# Reading a nanobody interface with the Obg domain

The starting design is a 118-residue nanobody (VHH) for which modelling finds no dependable position on its target, the Obg domain of the GTPase Obg from Jannaschia sp. All structures and binding effects here are computed, and none has been measured.

Target sequence: MKFLDLAKVYIRSGAGGGGSVSFRREKYIEYGGPDGGDGGGGGNVYIEVVEGLNTLIDFRYQQHFFAKNGQPGMGKQRTGKDGADIVLRVPAGTEVLEEDQETLIADLEEVGQRICIAKGGNGGFGNLHFKSATNQAPRRANPGQEGVERTIWLRLKLI

Starting nanobody: QGQLVESGGGLVQPGGSLRLSCADAGDNFSKYQMAWYRQAPGKERELVARINSNFNTGYADFVKGRFTISRDNAKSTLYLQMNSLKPEDTAMYYCARGDSQSSGMDYWGQGTRVTVSA

A model of the two together, with the target as the first chain:
């Protein structure tokens, strides 16, 4: 009768937002210099030990934990908003295992202990960053980095 | 207001490592985005890596996983761990600081020289 001491969860960190291609409007010039800002970072997935939990039963009712994507960059050098993180809350004494159930990622013993289990993707560079002597008006921006998908196991140690 | 002071540059052989530091003597370090730029002789300054106040990072394509940007907000210090250094990484490396809502940089350090040669 140890069903509540092991839970499979599916996690995905957020993707970064894309960089922007944008140009300043300047008096007497139809296209000014580049001003496209960077995309925001994707949200992270954390696991955190909290007080007042003694089972993994909530993970029977919610098994998918997907952080939010970052927003794209904007003109006027404005950076896109970062995606919101997501936090899996577990009792003290929770082990975090790879999908194989054998490889230990972390052993979470203390209330307040937190790990990042999936890092969000970096935001892409806007065209602001590609200006050069040979290209004063770049039409290039980087896309955001994809997030990470993982399958992991949470195992609550018992006496 | 605050000054950015880089350190940790030097001469290193190809394949070697260096860790650059940038101390920010100003207030409110934790609120800023921070970046490392570099400028090789005869070339334009280029972005190497950036890190925002929420620890999201970005890297130039040429880094290819060799460098890691990080920050210690308690010490008001920015770092660049540089591994697997190549001769083409030879440059003056600059710390830069900008408003968290802007992708541009407002303040620049004096730079620290990195030379990678046999």
């Amino acid at each position: 009768m140890k069903f509540l001491d092991l839970a499979k969860v599916y996690i995905r960190s957020g993707a970064g937002g894309g960089g922007s291609v944008s140009f300043r409007r300047e008096k007497y010039i139809e296209y000014g210099g580049p001003d496209g800002g960077d995309g925001g970072g994707g949200g992270n997935v954390y696991i955190e030990v909290v007080e007042g939990l003694n089972t993994l039963i909530d993970f029977r009712y919610q098994q998918h934990f997907f952080a939010k994507n970052g927003q794209p960059g904007m003109g006027k050098q404005r950076t896109g908003k970062d995606g919101a993180d997501i936090v899996l809350r577990v009792p003290a004494g929770t082990e975090v295992l790879e999908e194989d159930q054998e490889t230990l990622i972390a052993d979470l013993e203390e209330v307040g202990q937190r790990i990042c289990i999936a890092k969000g993707g970096n935001g892409g560079f806007g065209n602001l960053h590609f200006k050069s002597a040979t290209n004063q008006a770049p039409r290039r921006a980087n896309p955001g980095q994809e997030g990470v998908e993982r399958t992991i196991w949470l195992r609550l140690k018992l006496i | 207001q605050g000054q950015l002071v880089e350190s940790g540059g030097g001469l290193v052989q190809p394949g070697g490592s260096l860790r650059l530091s940038c101390a920010d003597a100003g207030d409110n370090f934790s609120k800023y985005q921070m970046a490392w730029y570099r400028q090789a002789p005869g070339k334009e300054r280029e972005l190497v890596a950036r890190i925002n106040s929420n620890f999201n990072t970005g890297y130039a394509d040429f880094v290819k996983g060799r460098f890691t940007i990080s920050r210690d907000n308690a010490k008001s210090t920015l770092y660049l761990q540089m591994n697997s250094l190549k001769p083409e990484d030879t440059a003056m490396y600059y710390c830069a600081r900008g408003d968290s809502q802007s992708s541009g940089m407002d303040y620049w350090g004096q730079g620290t020289r990195v030379t990678v040669s046999a």

Residues are numbered sequentially along each chain, without an antibody numbering scheme. Every replacement is in the binder, and each variant is built on and compared with the baseline, the best design so far.

## 1. N56Y and T57Q

Would N56Y with T57Q tighten or loosen the grip on the target? Loosen it, the prediction says. Both replacements enlarge CDR2 side chains, but neither design has a reliable pose, so contacts cannot explain the result. The start remains the baseline.

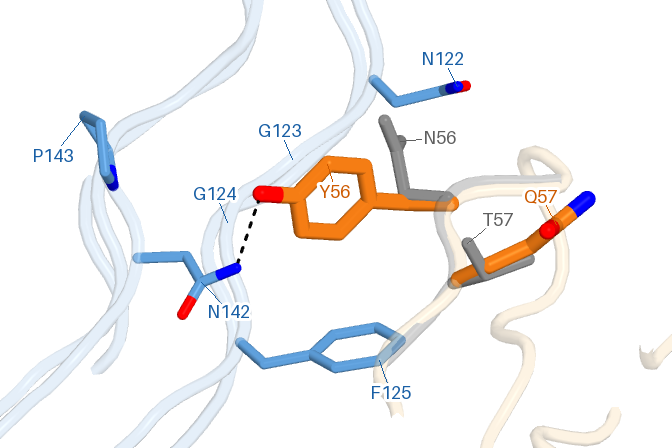
N56Y and T57Q near target Asn122, Phe125 and Pro143, with the old binder laid onto the new pose (old side chains gray, new orange, target blue). Throughout, dashed lines are the polar contacts of just the one model drawn; some don't hold up in repeat predictions, and the text doesn't count them.

## 2. S102Y and M105Y

Is the S102Y, M105Y version a better binder than the baseline? Yes, it is predicted to be far better, and both replacements carry forward. A defined pose emerges, with Tyr102 in CDR3 resting against target Gln77 and Arg78. A ring plausibly covers those long side chains as serine cannot. Binder Tyr105 makes no consistent contact, though it could contribute indirectly.

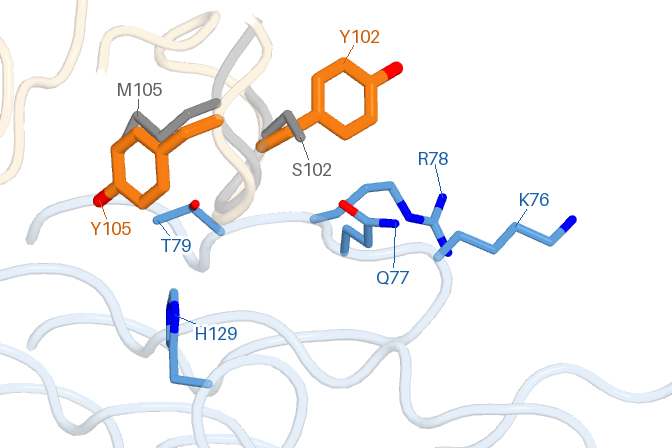
S102Y and M105Y with target Gln77, Arg78, Thr79 and His129.

## 3. F55W and Q101Y

Does the F55W, Q101Y variant bind better or worse? Much worse in the model, so the baseline stays. Binder Phe55 only grazes target Lys119, while Gln101 shares a backbone hydrogen bond with target Thr79. With bulkier rings at both positions, the pose becomes uncertain. Neither old contact clearly accounts for so large a loss.

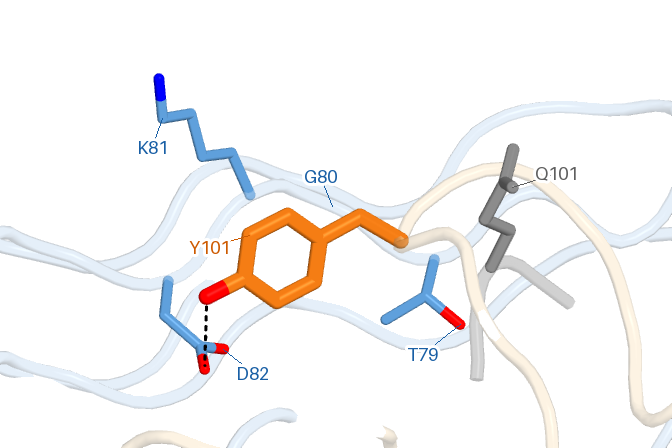
Q101Y with target Thr79, Gly80, Lys81 and Asp82.

## 4. N54H and S103Y

What do N54H and S103Y do to affinity? Computed affinity falls sharply, and the pair is dropped. In the baseline, Asn54 hydrogen-bonds to target Asp82. Binder Ser103 nestles against target Gly37 and Asp38, hydrogen-bonding to Thr79 and the backbones of Asp38 and Gln77. The variant has no settled pose, perhaps because tyrosine cannot fit this close polar network.

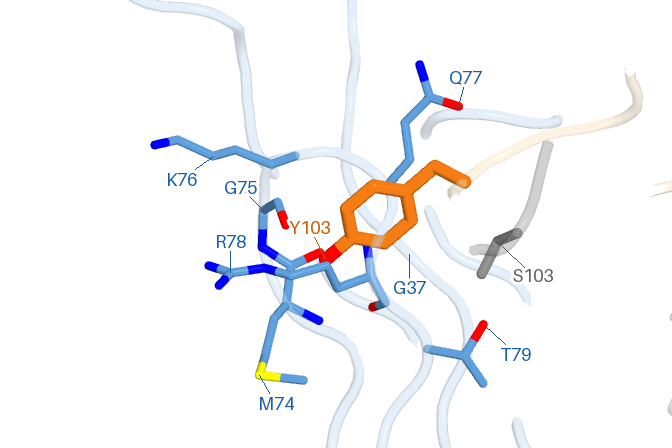
S103Y laid onto the earlier pose, near target Gly37, Gln77 and Thr79.

## 5. R50Y and Y102N

What outcome is expected from R50Y with Y102N? Binding is likely to be severely impaired, so neither is kept. Baseline Arg50 forms a salt bridge with target Asp38, lies against Phe125 and hydrogen-bonds to the Gly123 backbone. The variant gives up both that positive charge and the ring at 102, and cannot be placed reliably. Either loss could matter.

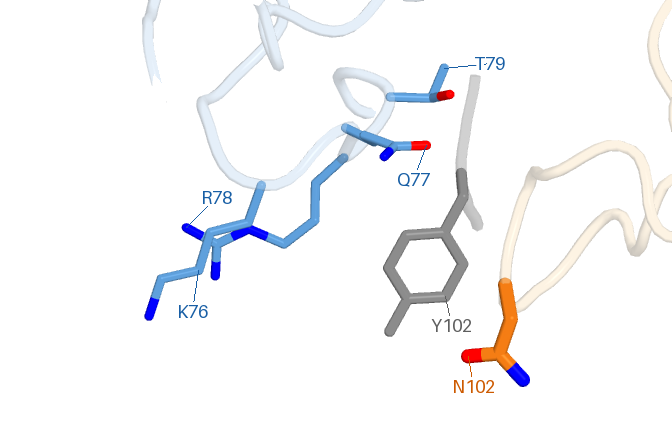
Y102N laid onto the earlier pose, beside target Lys76 through Thr79.

## 6. N54D and S103G

Would N54D with S103G strengthen or weaken the hold? The modelled hold weakens greatly, and the baseline stands. No clear pose remains. Aspartate at 54 would bring a negative charge up to target Asp82, inviting repulsion, while glycine at 103 removes a hydroxyl and may make CDR3 more flexible.

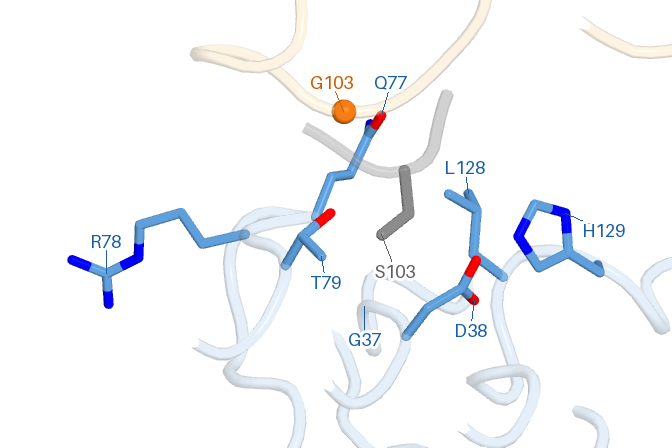
S103G laid onto the earlier pose, near target Gly37, Asp38, Gln77 and Thr79.

## 7. R50Q and N52K

Do R50Q and N52K make a better binder? Yes, by prediction, and this becomes the baseline. The salt bridge to target Asp38 passes from Arg50 to Lys52, whose predecessor Asn52 merely brushes target Asp82. Binder Gln50 hydrogen-bonds to target Asp38 and keeps the packing on Phe125. Nearby, binder Asn56 trades packing against target Gly41 for a hydrogen bond to its backbone. Giving the target's carboxylate one charged and one neutral partner may explain the gain.

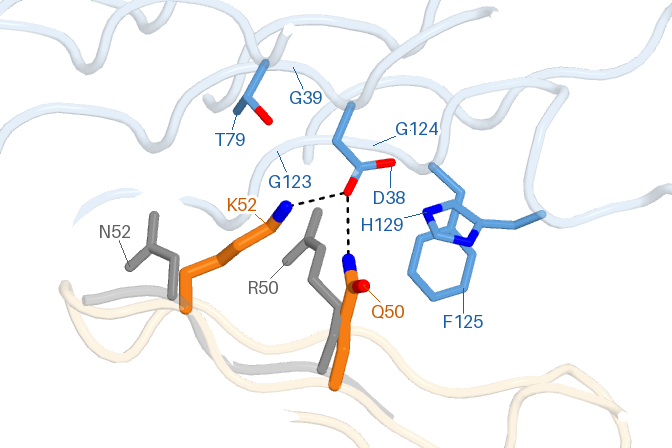
R50Q and N52K with target Asp38, Gly123 and Phe125.

## 8. Q50R and Y102S

Does binding improve or drop with Q50R and Y102S? Predicted binding drops steeply, and the variant is set aside. Binder Arg50 regains its bonds to target Asp38 and Gly123, but Lys52 switches its salt bridge to target Asp82. Binder Asn56 loses its bond to target Gly41, and Ser103 its packing on target Asp38. Binder Ser102 keeps a backbone hydrogen bond to target Thr79 but leaves Gln77 and Arg78 uncovered. Both the rearrangement and the missing ring may contribute.

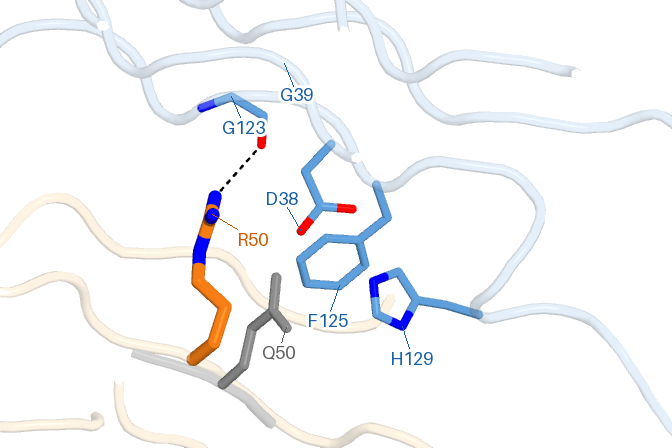
Q50R with target Asp38, Gly123 and Phe125.

## 9. N54S and Y59F

How do N54S and Y59F affect affinity? There is no discernible computed effect, so the baseline is unchanged. Like asparagine, Ser54 hydrogen-bonds to target Asp82, and binder Asn56 shifts its own bond there from target Gly41. Either ring at 59 only skims target Phe125. These conservative replacements appear to do much the same jobs.

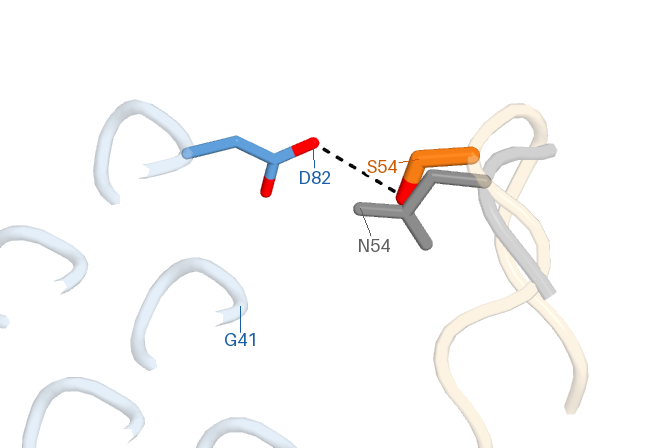
N54S with target Gly41 and Asp82.

## 10. Y59F and Y102F

What is expected of Y59F with Y102F? Binding is likely improved, and both join the baseline. Binder Phe102 still lies against target Gln77 and Arg78, although its backbone bond to Thr79 is gone. Binder Phe59 stays at the edge of target Phe125. Both hydroxyls seem dispensable, but the contacts do not explain the gain, and neither replacement is tested alone.

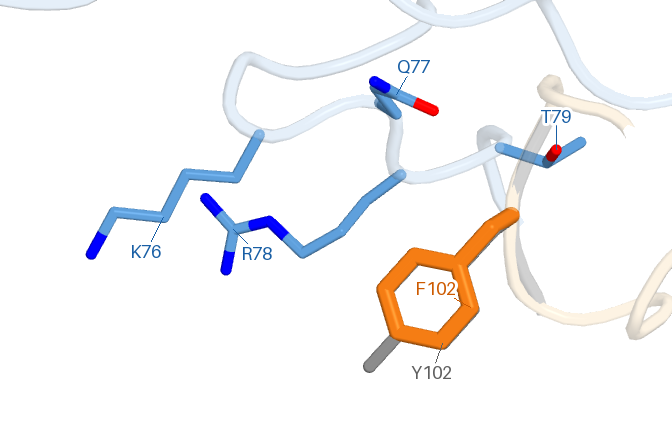
Y102F with target Lys76, Gln77, Arg78 and Thr79.

## 11. S100Q and S103I

Would S100Q with S103I tighten or loosen the grip? Loosen it greatly, according to the model, so neither is retained. Binder Ser100 hardly reaches target Thr79, whereas Ser103 is closely tied into the target's loops. The variant has no dependable pose. Branched, nonpolar isoleucine may crowd that site, and it offers no hydroxyl.

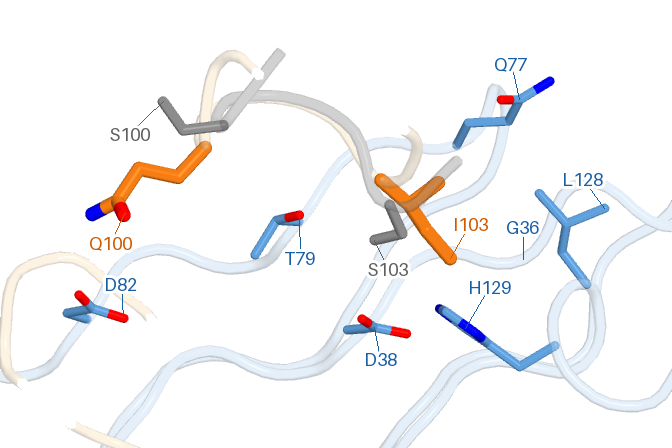
S103I and S100Q with target Asp38, Gln77, Thr79 and Asp82.

## 12. Q50R and Q101T

Is the Q50R, Q101T version the better binder? No, it is predicted to be far poorer, and the baseline holds. Binder Thr101 preserves the backbone bond with target Thr79. Once again Arg50 takes the salt bridge to target Asp38, Lys52 turns to target Asp82, and Asn56 releases target Gly41. The ring at 102 is present this time, which strengthens the inference that positive charges at 50 and 52 compete, though Q101T may also carry a cost.

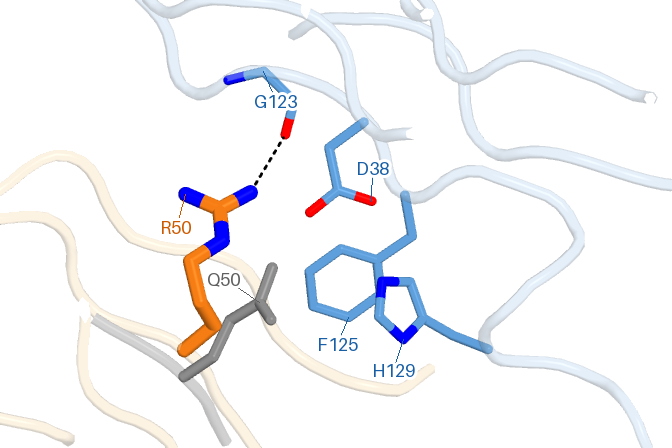
Q50R with target Asp38, Gly123, Phe125 and His129.

## 13. K52R and S103G

Does the K52R, S103G variant bind better or worse? Far worse by prediction, and it is not carried forward. Its placement is unresolved. Arginine keeps the charge that Lys52 offers target Asp38, but in a broader group that may fit differently. Glycine again strips the hydrogen-bonding side chain from position 103.

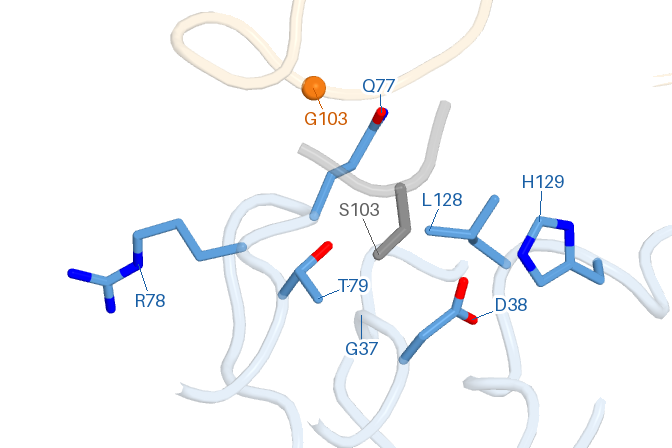
S103G laid onto the earlier pose, beside target Asp38, Gln77 and Thr79.

## 14. Q50T and G58R

What happens to affinity with Q50T and G58R? Modelled affinity decreases heavily, leaving the baseline in place. No trustworthy pose emerges. Threonine may be too short to reach target Asp38 as Gln50 does, and arginine may lack room where Gly58 lightly touches target Phe125.

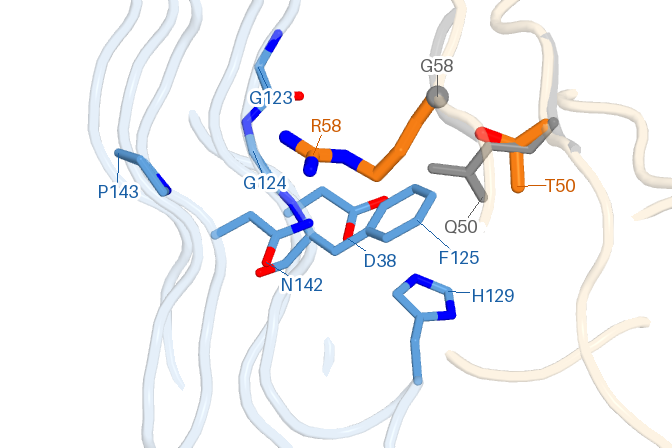
G58R and Q50T laid onto the earlier pose, near target Asp38, Phe125 and Asn142.

## 15. K52Y and Q101G

How is K52Y with Q101G expected to compare? Binding is likely to be much weaker, so the pair is discarded. The variant cannot be positioned with confidence. Tyrosine cannot reproduce the salt bridge from Lys52 to target Asp38, and glycine at 101 may loosen the backbone that pairs with target Thr79.

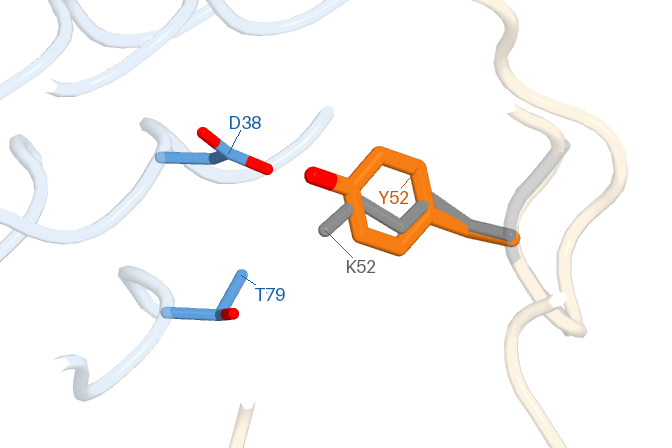
K52Y laid onto the earlier pose, with target Asp38 and Thr79.

## 16. S100L and S103N

Would S100L with S103N firm up or slacken the hold? The predicted hold slackens drastically, and the baseline remains. The pose is again uncertain. Leucine adds nonpolar bulk near target Thr79. Asparagine can hydrogen-bond but is larger than Ser103, so polarity alone may not satisfy that position.

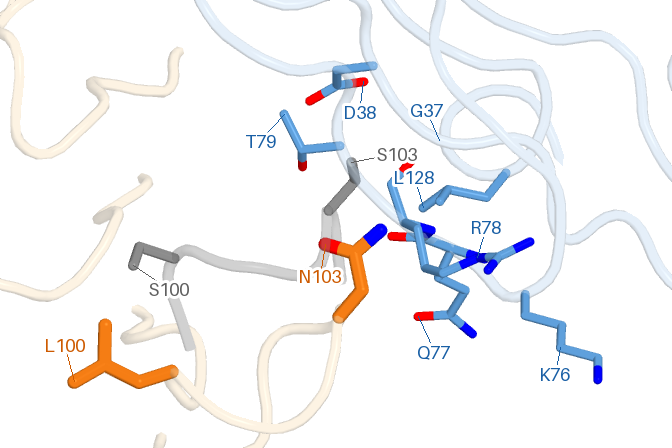
S103N and S100L laid onto the earlier pose, near target Asp38, Gln77 and Thr79.

## 17. T57D and F59I

Do T57D and F59I give a better binder? No, the computed result is far poorer, and neither is adopted. Baseline Thr57 hydrogen-bonds to target Asn122 through both backbone and side chain, while Phe59 just meets target Phe125. The variant lacks a clear pose. Aspartate cannot donate a hydrogen bond as threonine's hydroxyl does, and isoleucine may disturb local packing.

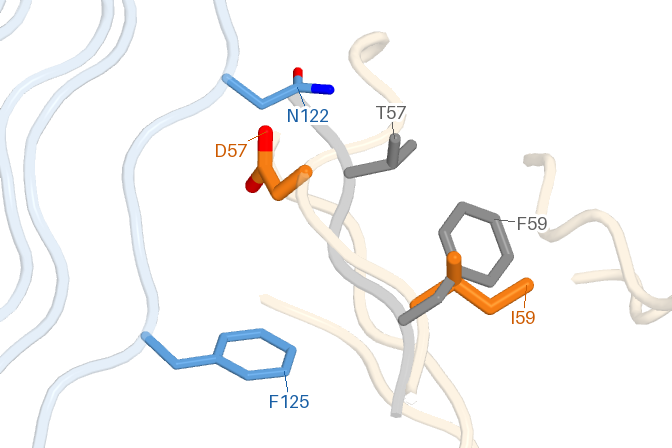
T57D and F59I laid onto the earlier pose, with target Asn122 and Phe125.

## What this target wants from a binder

The overall best is variant 10, which carries R50Q, N52K, Y59F, S102F and M105Y. It is predicted to bind far better than the start, with a confidently modelled interface.

Final nanobody: QGQLVESGGGLVQPGGSLRLSCADAGDNFSKYQMAWYRQAPGKERELVAQIKSNFNTGFADFVKGRFTISRDNAKSTLYLQMNSLKPEDTAMYYCARGDSQFSGYDYWGQGTRVTVSA

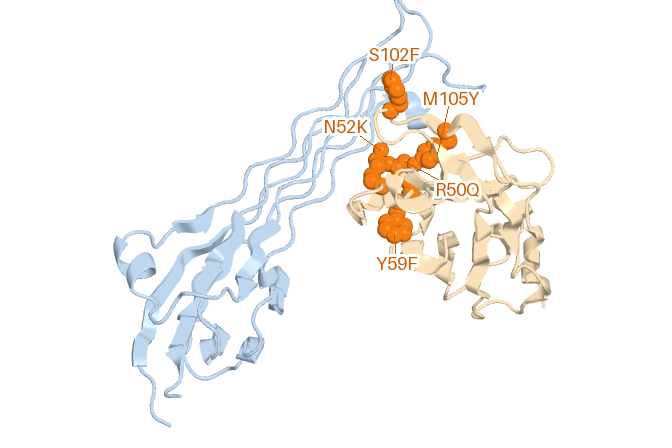
The final complex, with the target pale blue, the binder pale orange and side chains that differ from the start as orange spheres.

In CDR3, the predictions favor an aromatic ring at 102 against target Gln77 and Arg78, a backbone bond from Gln101 to target Thr79, and a small, hydrogen-bonding serine at 103. In CDR2, they favor neutral Gln50 and positive Lys52 sharing target Asp38. Compact polar residues support them: asparagine or serine at 54 for target Asp82, Asn56 for target Gly41, and Thr57 for target Asn122.

The framework adds contacts that no variant tests. Binder Glu44 meets target Ser132 and Ala133, Leu47 rests on target Phe125 and His129, and Asp61 forms a salt bridge with target Arg140.

The predictions disfavor replacing Ser103, removing the ring at 102, placing Arg50 alongside Lys52, and introducing aspartate at 54 or 57. Because every variant changes two residues, these preferences are inferences, best supported where the same pattern recurs with different partners.